Student: The target is a bacterial acyl carrier protein: MVFDKVKQIIAEELSIEAEDIKLESKLQEDLGADSLDAVEIIMAIEEEFDIEIDDNEVVKIKTVKNIVDYIEQTK

The starting antibody Fv is: VH: QVQLQESGPGLVKPSQTLSLTCSFSGFSLSHSSIGVGWIRQPSGKGLEWLAHIYRDDDKYYNPSLKSRLTISKDTSKNQVSLKITSVTAADTAVYFCARGRKKLGAFDSWGQGTLVTVSS VL: DIQMTQSTSSLSASVGDRVTITCRASQSVGRSLNWYQQKPGKAVKLLIWWYSFLASGVPSRFSGSGSGTDYTLTISSLQQEDFATYFCQQGYSTPLTFGQGTKLEIK

Predicted starting complex, target first:
Amino acid sequence: MVFDKVKQIIAEELSIEAEDIKLESKLQEDLGADSLDAVEIIMAIEEEFDIEIDDNEVVKIKTVKNIVDYIEQTK
Amino acid sequence: QVQLQESGPGLVKPSQTLSLTCSFSGFSLSHSSIGVGWIRQPSGKGLEWLAHIYRDDDKYYNPSLKSRLTISKDTSKNQVSLKITSVTAADTAVYFCARGRKKLGAFDSWGQGTLVTVSS
Amino acid sequence: DIQMTQSTSSLSASVGDRVTITCRASQSVGRSLNWYQQKPGKAVKLLIWWYSFLASGVPSRFSGSGSGTDYTLTISSLQQEDFATYFCQQGYSTPLTFGQGTKLEIK
């Protein structure tokens, strides 16, 4: 559920196929996001889940799993 | 290797239409969050955002000039164009195109700019 | 429209100095505050995005911070190549707006 929504957001933001996105996927190395792409993904995540991710947590996000874990942790 | 290059007429007479073209390389308008914007700078003055355009023809104009501005793209040529109608001396400036980031509202790569002078 | 104010239009400093340039937004822009460097005859360069993140290739002597509506760009030890004009810019809402610029000159 959370992963499915996160996957769709990333696919839209990066213009890639959702099927290519795994929990272990690295945003930069595996999915081709630069650091600005990564922050734009986080902004879309904040909007979708009505949350605010601290700047300190933003710098720690490297994988799709990191995003999913953060969202599930704040529920 | 992201590069942007502006081209324009150099000199335009008052009341005419100013046409500018941004040719870019090292990226394409394939991502919904990536676009091209236009910013101008009158001599010795600050920067003024004019317009930007994104993949799905999402277009945004500075409301102070909106009725005079038209932005368009040609994705097959990696070009974005800006037209400014009914120009006056106040439109004399260096015009920059830049790669825009939609959610961040940032311009992460800029052209060198092209001077346009409006003079009779 | 959100007005961005850089109250200092010109600043003189020497190589090695710590320099702070300030920018104030007329309303909250949150993290959507960017800084640019402009030198004559050169393309404008993004320095700081998201109010505190360094753009690729920008030296670590540059830093950004902010709280509320007040934002700062700091150069910890000024170098010869840092003499330029610096602009803040809000990316929060259209029309996107820039500060008037602060020109950093050699003392």

Every structure and every effect on binding here comes from computation rather than experiment.

Briefly, numbering sequentially along each chain: VL R31S and binding?

Tutor: Impairs it, the prediction says. In the starting design, this CDR-L1 arginine forms salt bridges with target E46 and D55 and hydrogen-bonds to the backbone of target I53. The serine candidate has no reliable pose, but a short, neutral side chain presumably cannot replace those links.

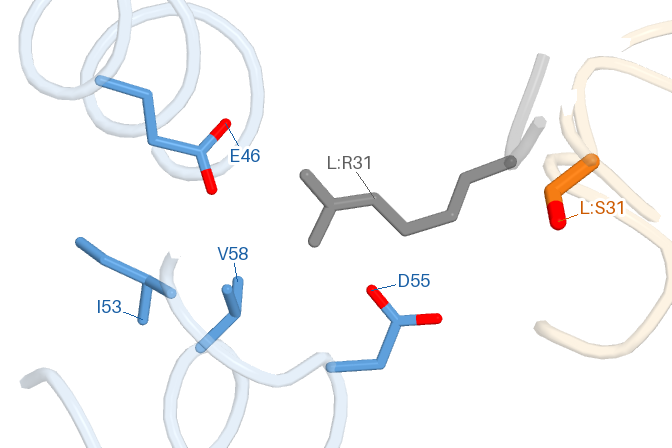
VL R31S beside target E46, I53, D55 and V58, with the old side chain gray, the new one orange and target residues blue. Each close-up shows one of several predicted models, with close polar atoms joined by dashes; only those that persist from model to model count as bonds in the text.

Student: What's the verdict on VL R31Y?

Tutor: Unfavourable, with weaker predicted binding. Its placement is uncertain too. Since both a small and a large neutral residue fall short, arginine's charge probably matters, and VL R31 stays.

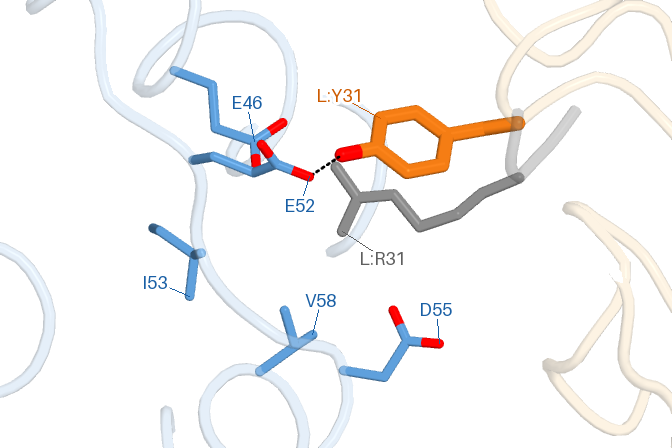
VL R31Y with target E46, E52, I53, D55 and V58.

Student: In which direction does VL W50D push binding?

Tutor: Downward, in the model. This CDR-L2 tryptophan rests against target V39 and M43. Aspartate's contacts are unresolved, but it likely sacrifices hydrophobic cover while bringing negative charge to an acidic target.

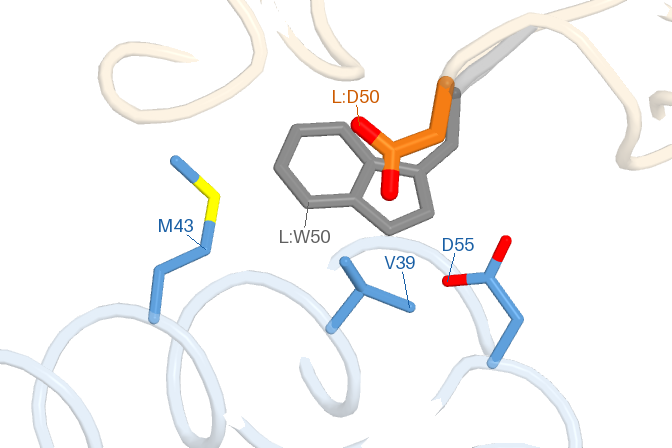
VL W50D, laid onto the earlier design's pose, with target V39, M43 and D55.

Student: Briefly: VH K102F + VL W50V and binding?

Tutor: Predicted to impair it. VH K102, in CDR-H3, hydrogen-bonds to target E40 through its backbone, while valine at VL 50 offers target V39 and M43 less surface than tryptophan. With two mutations and no trustworthy pose, neither can be singled out.

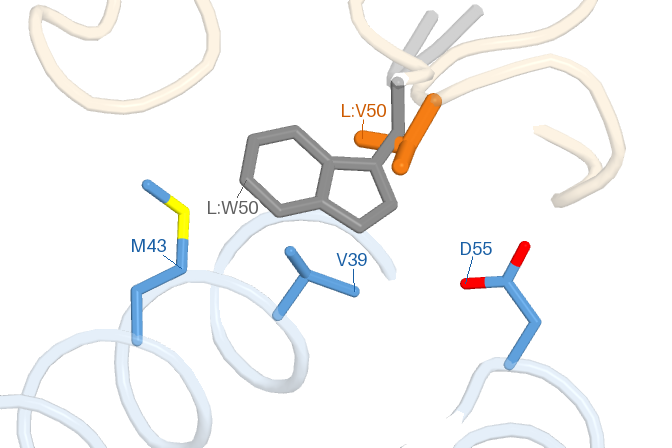
VL W50V with target V39, M43 and D55.

Student: What's the verdict on VH H31S?

Tutor: Very favourable: predicted binding improves greatly, making this the best design so far. The CDR-H1 histidine lay against target L14 and S15 and bonded to the L14 backbone. Serine bonds to the backbone of target E13 instead.

Nearby, VH S30 and S33 gain hydrogen bonds to target S15 and E13 respectively, and VH R55 trades its bond to target S15 for a salt bridge with E12. VH S32 and VL R31 each lose a bond to the target's backbone. The smaller residue seems to let the loop settle better against the glutamates.

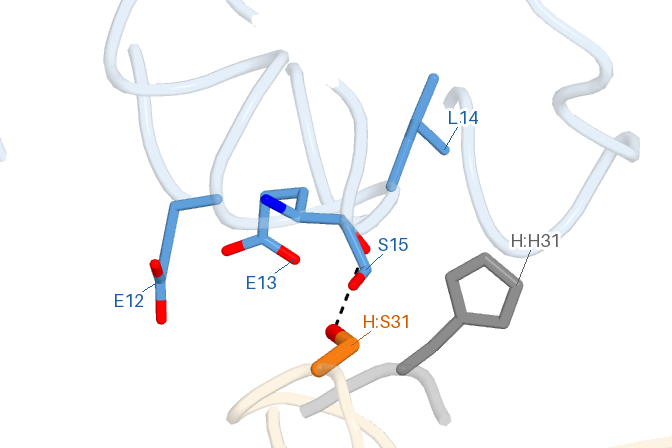
VH H31S with target E12, E13, L14 and S15.

Student: In which direction does VH S32F + VH R101M push binding?

Tutor: Sharply downward, by prediction. VH S32 hydrogen-bonds to target E12, and VH R101 in CDR-H3 forms salt bridges with target D34 and D37. The candidate cannot be placed reliably, but neither new side chain can make such polar links, so either could be responsible.

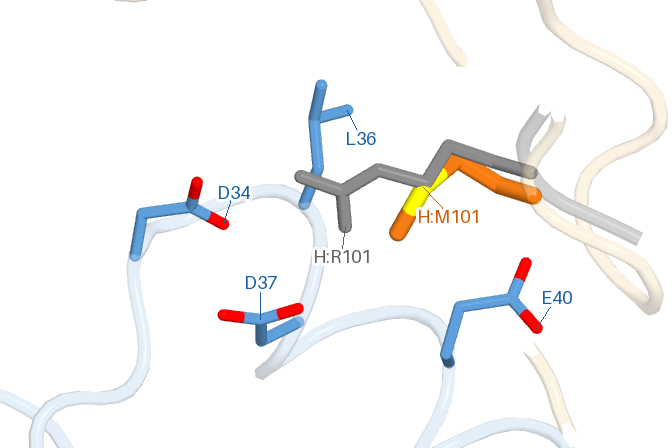
VH R101M with target D34, L36, D37 and E40.

Student: Briefly: VH K103R and binding?

Tutor: Improves it in the model, and it is carried forward with VH H31S. The CDR-H3 lysine lay along target E40, M43 and A44, with a salt bridge to E47 and a backbone bond to E40. Arginine keeps all that, packs against target E47 and adds a salt bridge to E13, although VH S32 loses its bond to target E12. Its broad charged tip plausibly serves both glutamates at once.

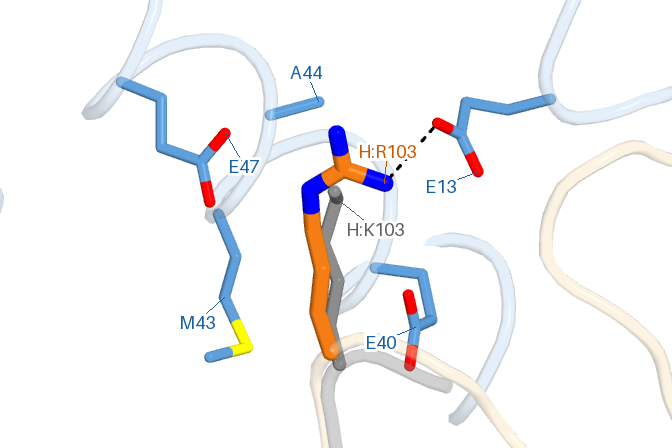
VH K103R with target E13, E40, M43, A44 and E47.

Student: What's the verdict on VH R103H?

Tutor: Unfavourable, with weaker computed binding. Histidine hydrogen-bonds to target E40 and E47, but the salt bridges to E13 and E47 go, as does the one between VH R101 and target D34. A shorter, mostly neutral residue appears less suited to this acidic patch.

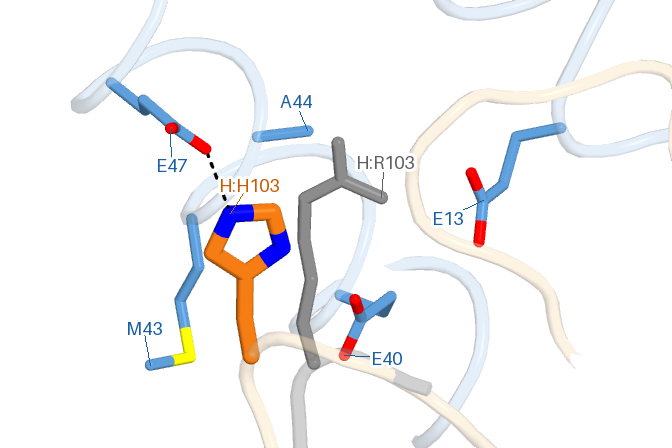
VH R103H with target E13, E40, M43, A44 and E47.

Student: In which direction does VH R103Y push binding?

Tutor: Steeply downward, as modelled. Tyrosine retains the packing and hydrogen-bonds to target E47, yet the same salt bridges vanish, along with the backbone bond from VH K102 to target E40. Bulk apparently cannot stand in for charge.

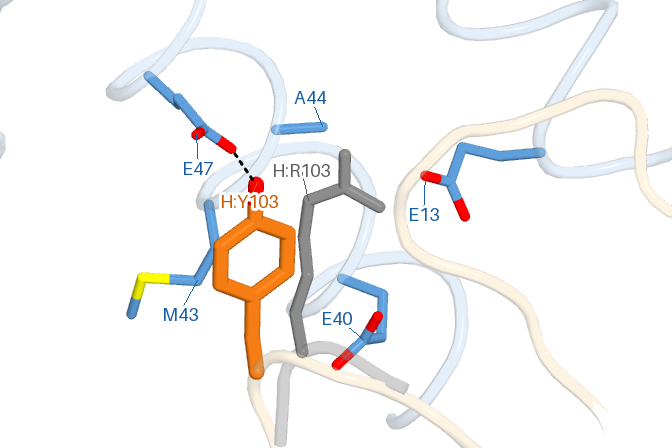
VH R103Y with target E13, E40, M43, A44 and E47.

Student: Briefly: VH L104A and binding?

Tutor: Expected to impair it severely. This CDR-H3 leucine nestles among L36, V39, E40 and M43 on a target helix. Alanine keeps only the backbone bond to E40, probably leaving that largely hydrophobic patch unfilled.

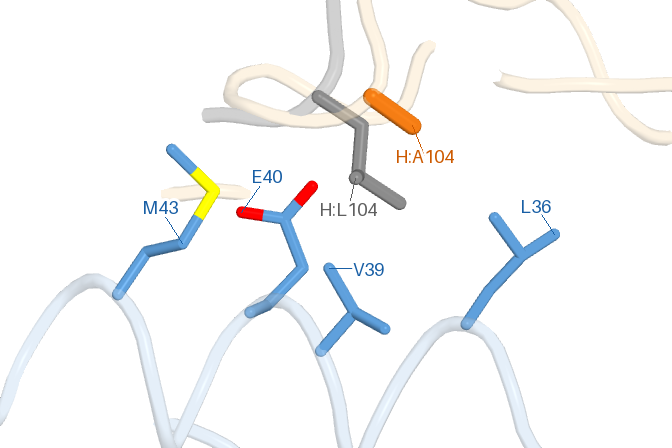
VH L104A with target L36, V39, E40 and M43.

Student: What's the verdict on VH S33Q?

Tutor: Unfavourable, with far weaker predicted binding. The CDR-H1 serine hydrogen-bonds to target E13. Glutamine could in principle do so too, so its length may be the trouble, though there is no dependable pose to confirm that.

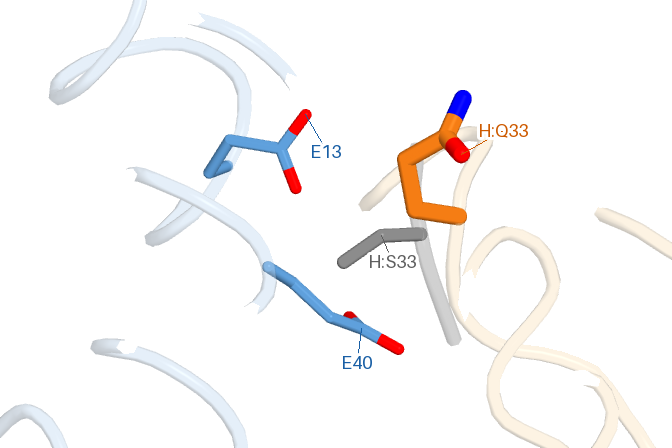
VH S33Q with target E13 and E40.

Student: In which direction does VH L104V + VL W49Y push binding?

Tutor: Nowhere much; the prediction stays about level, and the pair is not kept. Valine still touches target L36, V39 and E40 but loses M43, which VL W50 picks up. At framework position VL 49, tyrosine keeps tryptophan's contact with target L36 and V39 and turns packing against S35 into hydrogen bonds. Gains may offset losses, but neither mutation is seen alone.

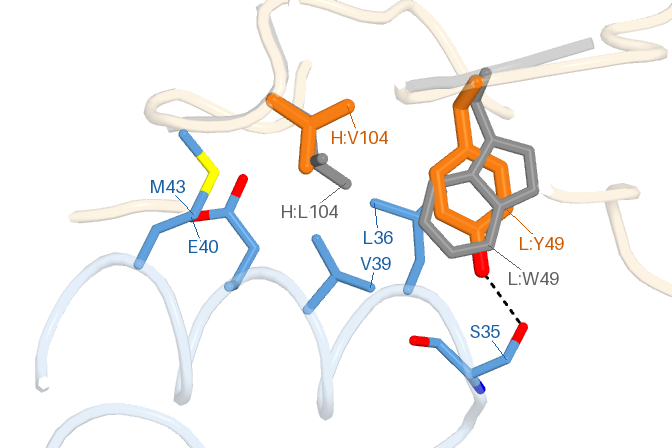
VH L104V + VL W49Y with target S35, L36, V39, E40 and M43.

Student: Briefly: VL Y51F and binding?

Tutor: No appreciable predicted effect, so the CDR-L2 tyrosine stays. Removing its hydroxyl removes a hydrogen bond to target D55, and VL R31 loses its salt bridge with target E46. Both links seem dispensable.

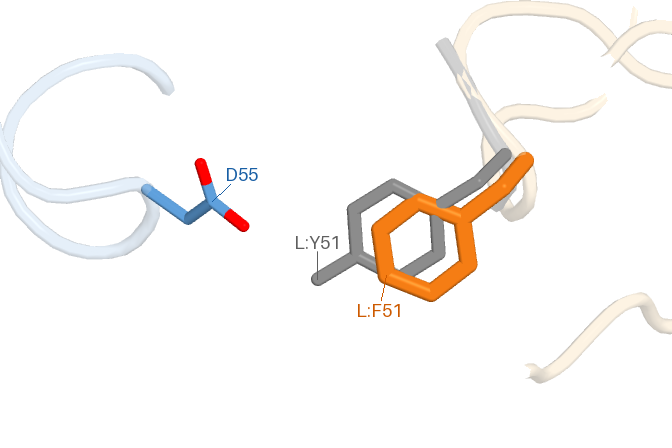
VL Y51F with target D55.

Student: What's the verdict on VH S33Y + VH R103H?

Tutor: Strongly unfavourable for modelled binding. Tyrosine leans on target E13 where serine made a hydrogen bond, and histidine gives up the salt bridges to target E13 and E47. VH R103H alone costs less, suggesting that the tyrosine adds to the damage.

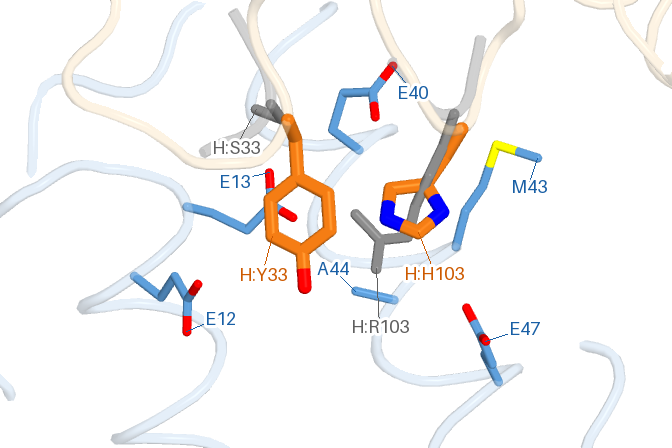
VH S33Y + VH R103H with target E12, E13, E40, M43, A44 and E47.

Student: In which direction does VH L104Y push binding?

Tutor: Far downward, by prediction. No clear pose emerges, but tyrosine may be too large or polar for leucine's place among target L36, V39 and M43. Taken with alanine, that points to a medium-sized aliphatic side chain.

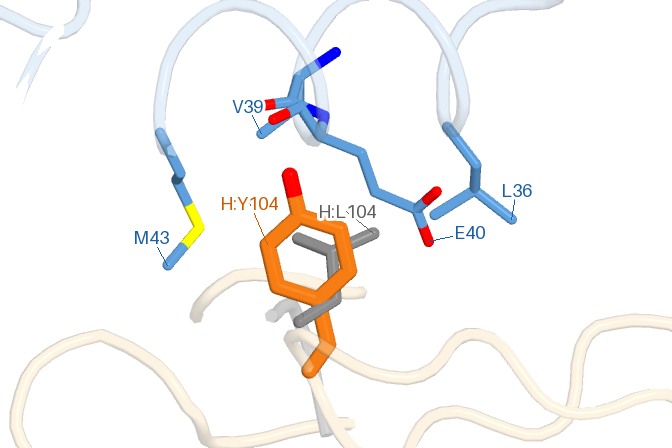
VH L104Y with target L36, V39, E40 and M43.

Student: Briefly: VH R101Q and binding?

Tutor: Impairs it greatly, in the model. Glutamine preserves arginine's packing against target L36 and E40 but loses the salt bridges to D34 and D37, which argues that charge is this position's main contribution.

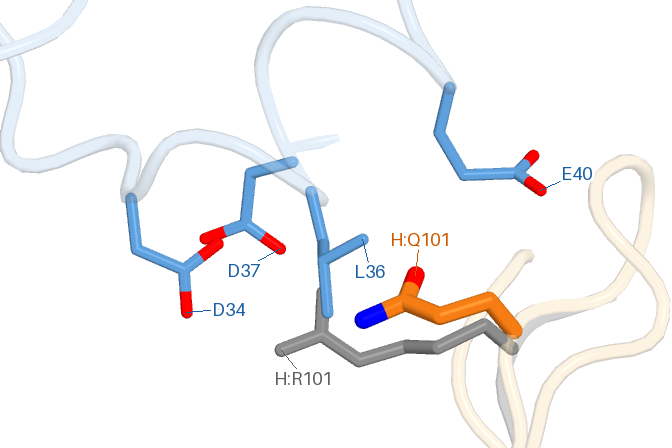
VH R101Q with target D34, L36, D37 and E40.

Student: What's the verdict on VH S32A + VL S32L?

Tutor: Favourable: predicted binding improves, and both are kept. VH A32 touches target E12 as serine did and adds a backbone-to-backbone hydrogen bond with it. In CDR-L1, VL S32 had no lasting contact, and leucine only grazes target M43. VL W50 also gains contact with target D55, while VL R31 loses its bridge to target E46. The credit cannot be assigned to either mutation.

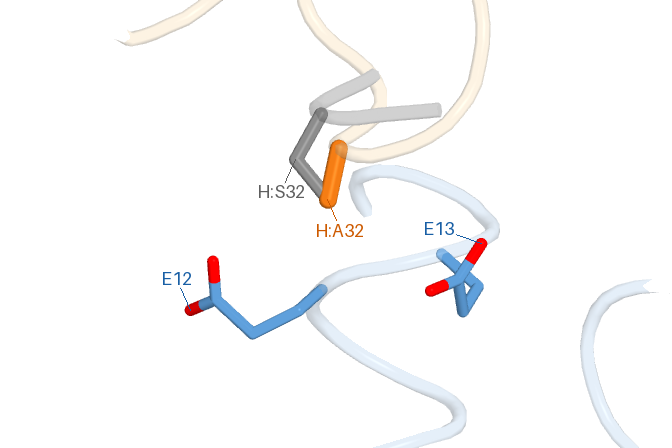
VH S32A with target E12 and E13.

Student: Which design comes out best overall?

Tutor: The one carrying VH H31S + VH S32A + VH K103R + VL S32L. Its interface is modelled with confidence, and its predicted binding is far better than the start's: VH: QVQLQESGPGLVKPSQTLSLTCSFSGFSLSSASIGVGWIRQPSGKGLEWLAHIYRDDDKYYNPSLKSRLTISKDTSKNQVSLKITSVTAADTAVYFCARGRKRLGAFDSWGQGTLVTVSS VL: DIQMTQSTSSLSASVGDRVTITCRASQSVGRLLNWYQQKPGKAVKLLIWWYSFLASGVPSRFSGSGSGTDYTLTISSLQQEDFATYFCQQGYSTPLTFGQGTKLEIK

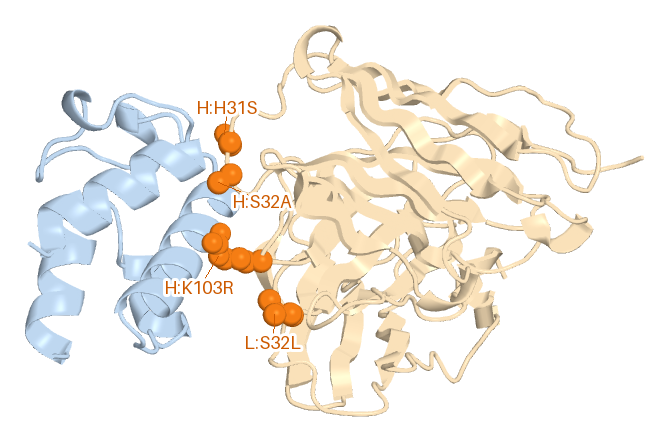
The whole final complex, with the target pale blue, the binder pale orange and side chains that differ from the start as orange spheres.

Student: So what does this target want from a binder?

Tutor: The predictions favour positive charge around a hydrophobic centre. Arginine suits VH 101, facing target D34 and D37; VH 103, facing target E13, E40 and E47; and VL 31, facing target D55. In the centre they favour leucine at VH 104 against target L36 and M43, with aromatic rings at VL 49 and 50 covering target V39 and the CDR-H3 backbone bonding to target E40. At VH 31 to 33 they prefer small residues, serine, alanine and serine, which hydrogen-bond with target E12 and E13.

They disfavour neutral replacements for those arginines, aspartate at VL 50, bulky residues at VH 31 or 33, and anything as small as alanine or as large as tyrosine at VH 104.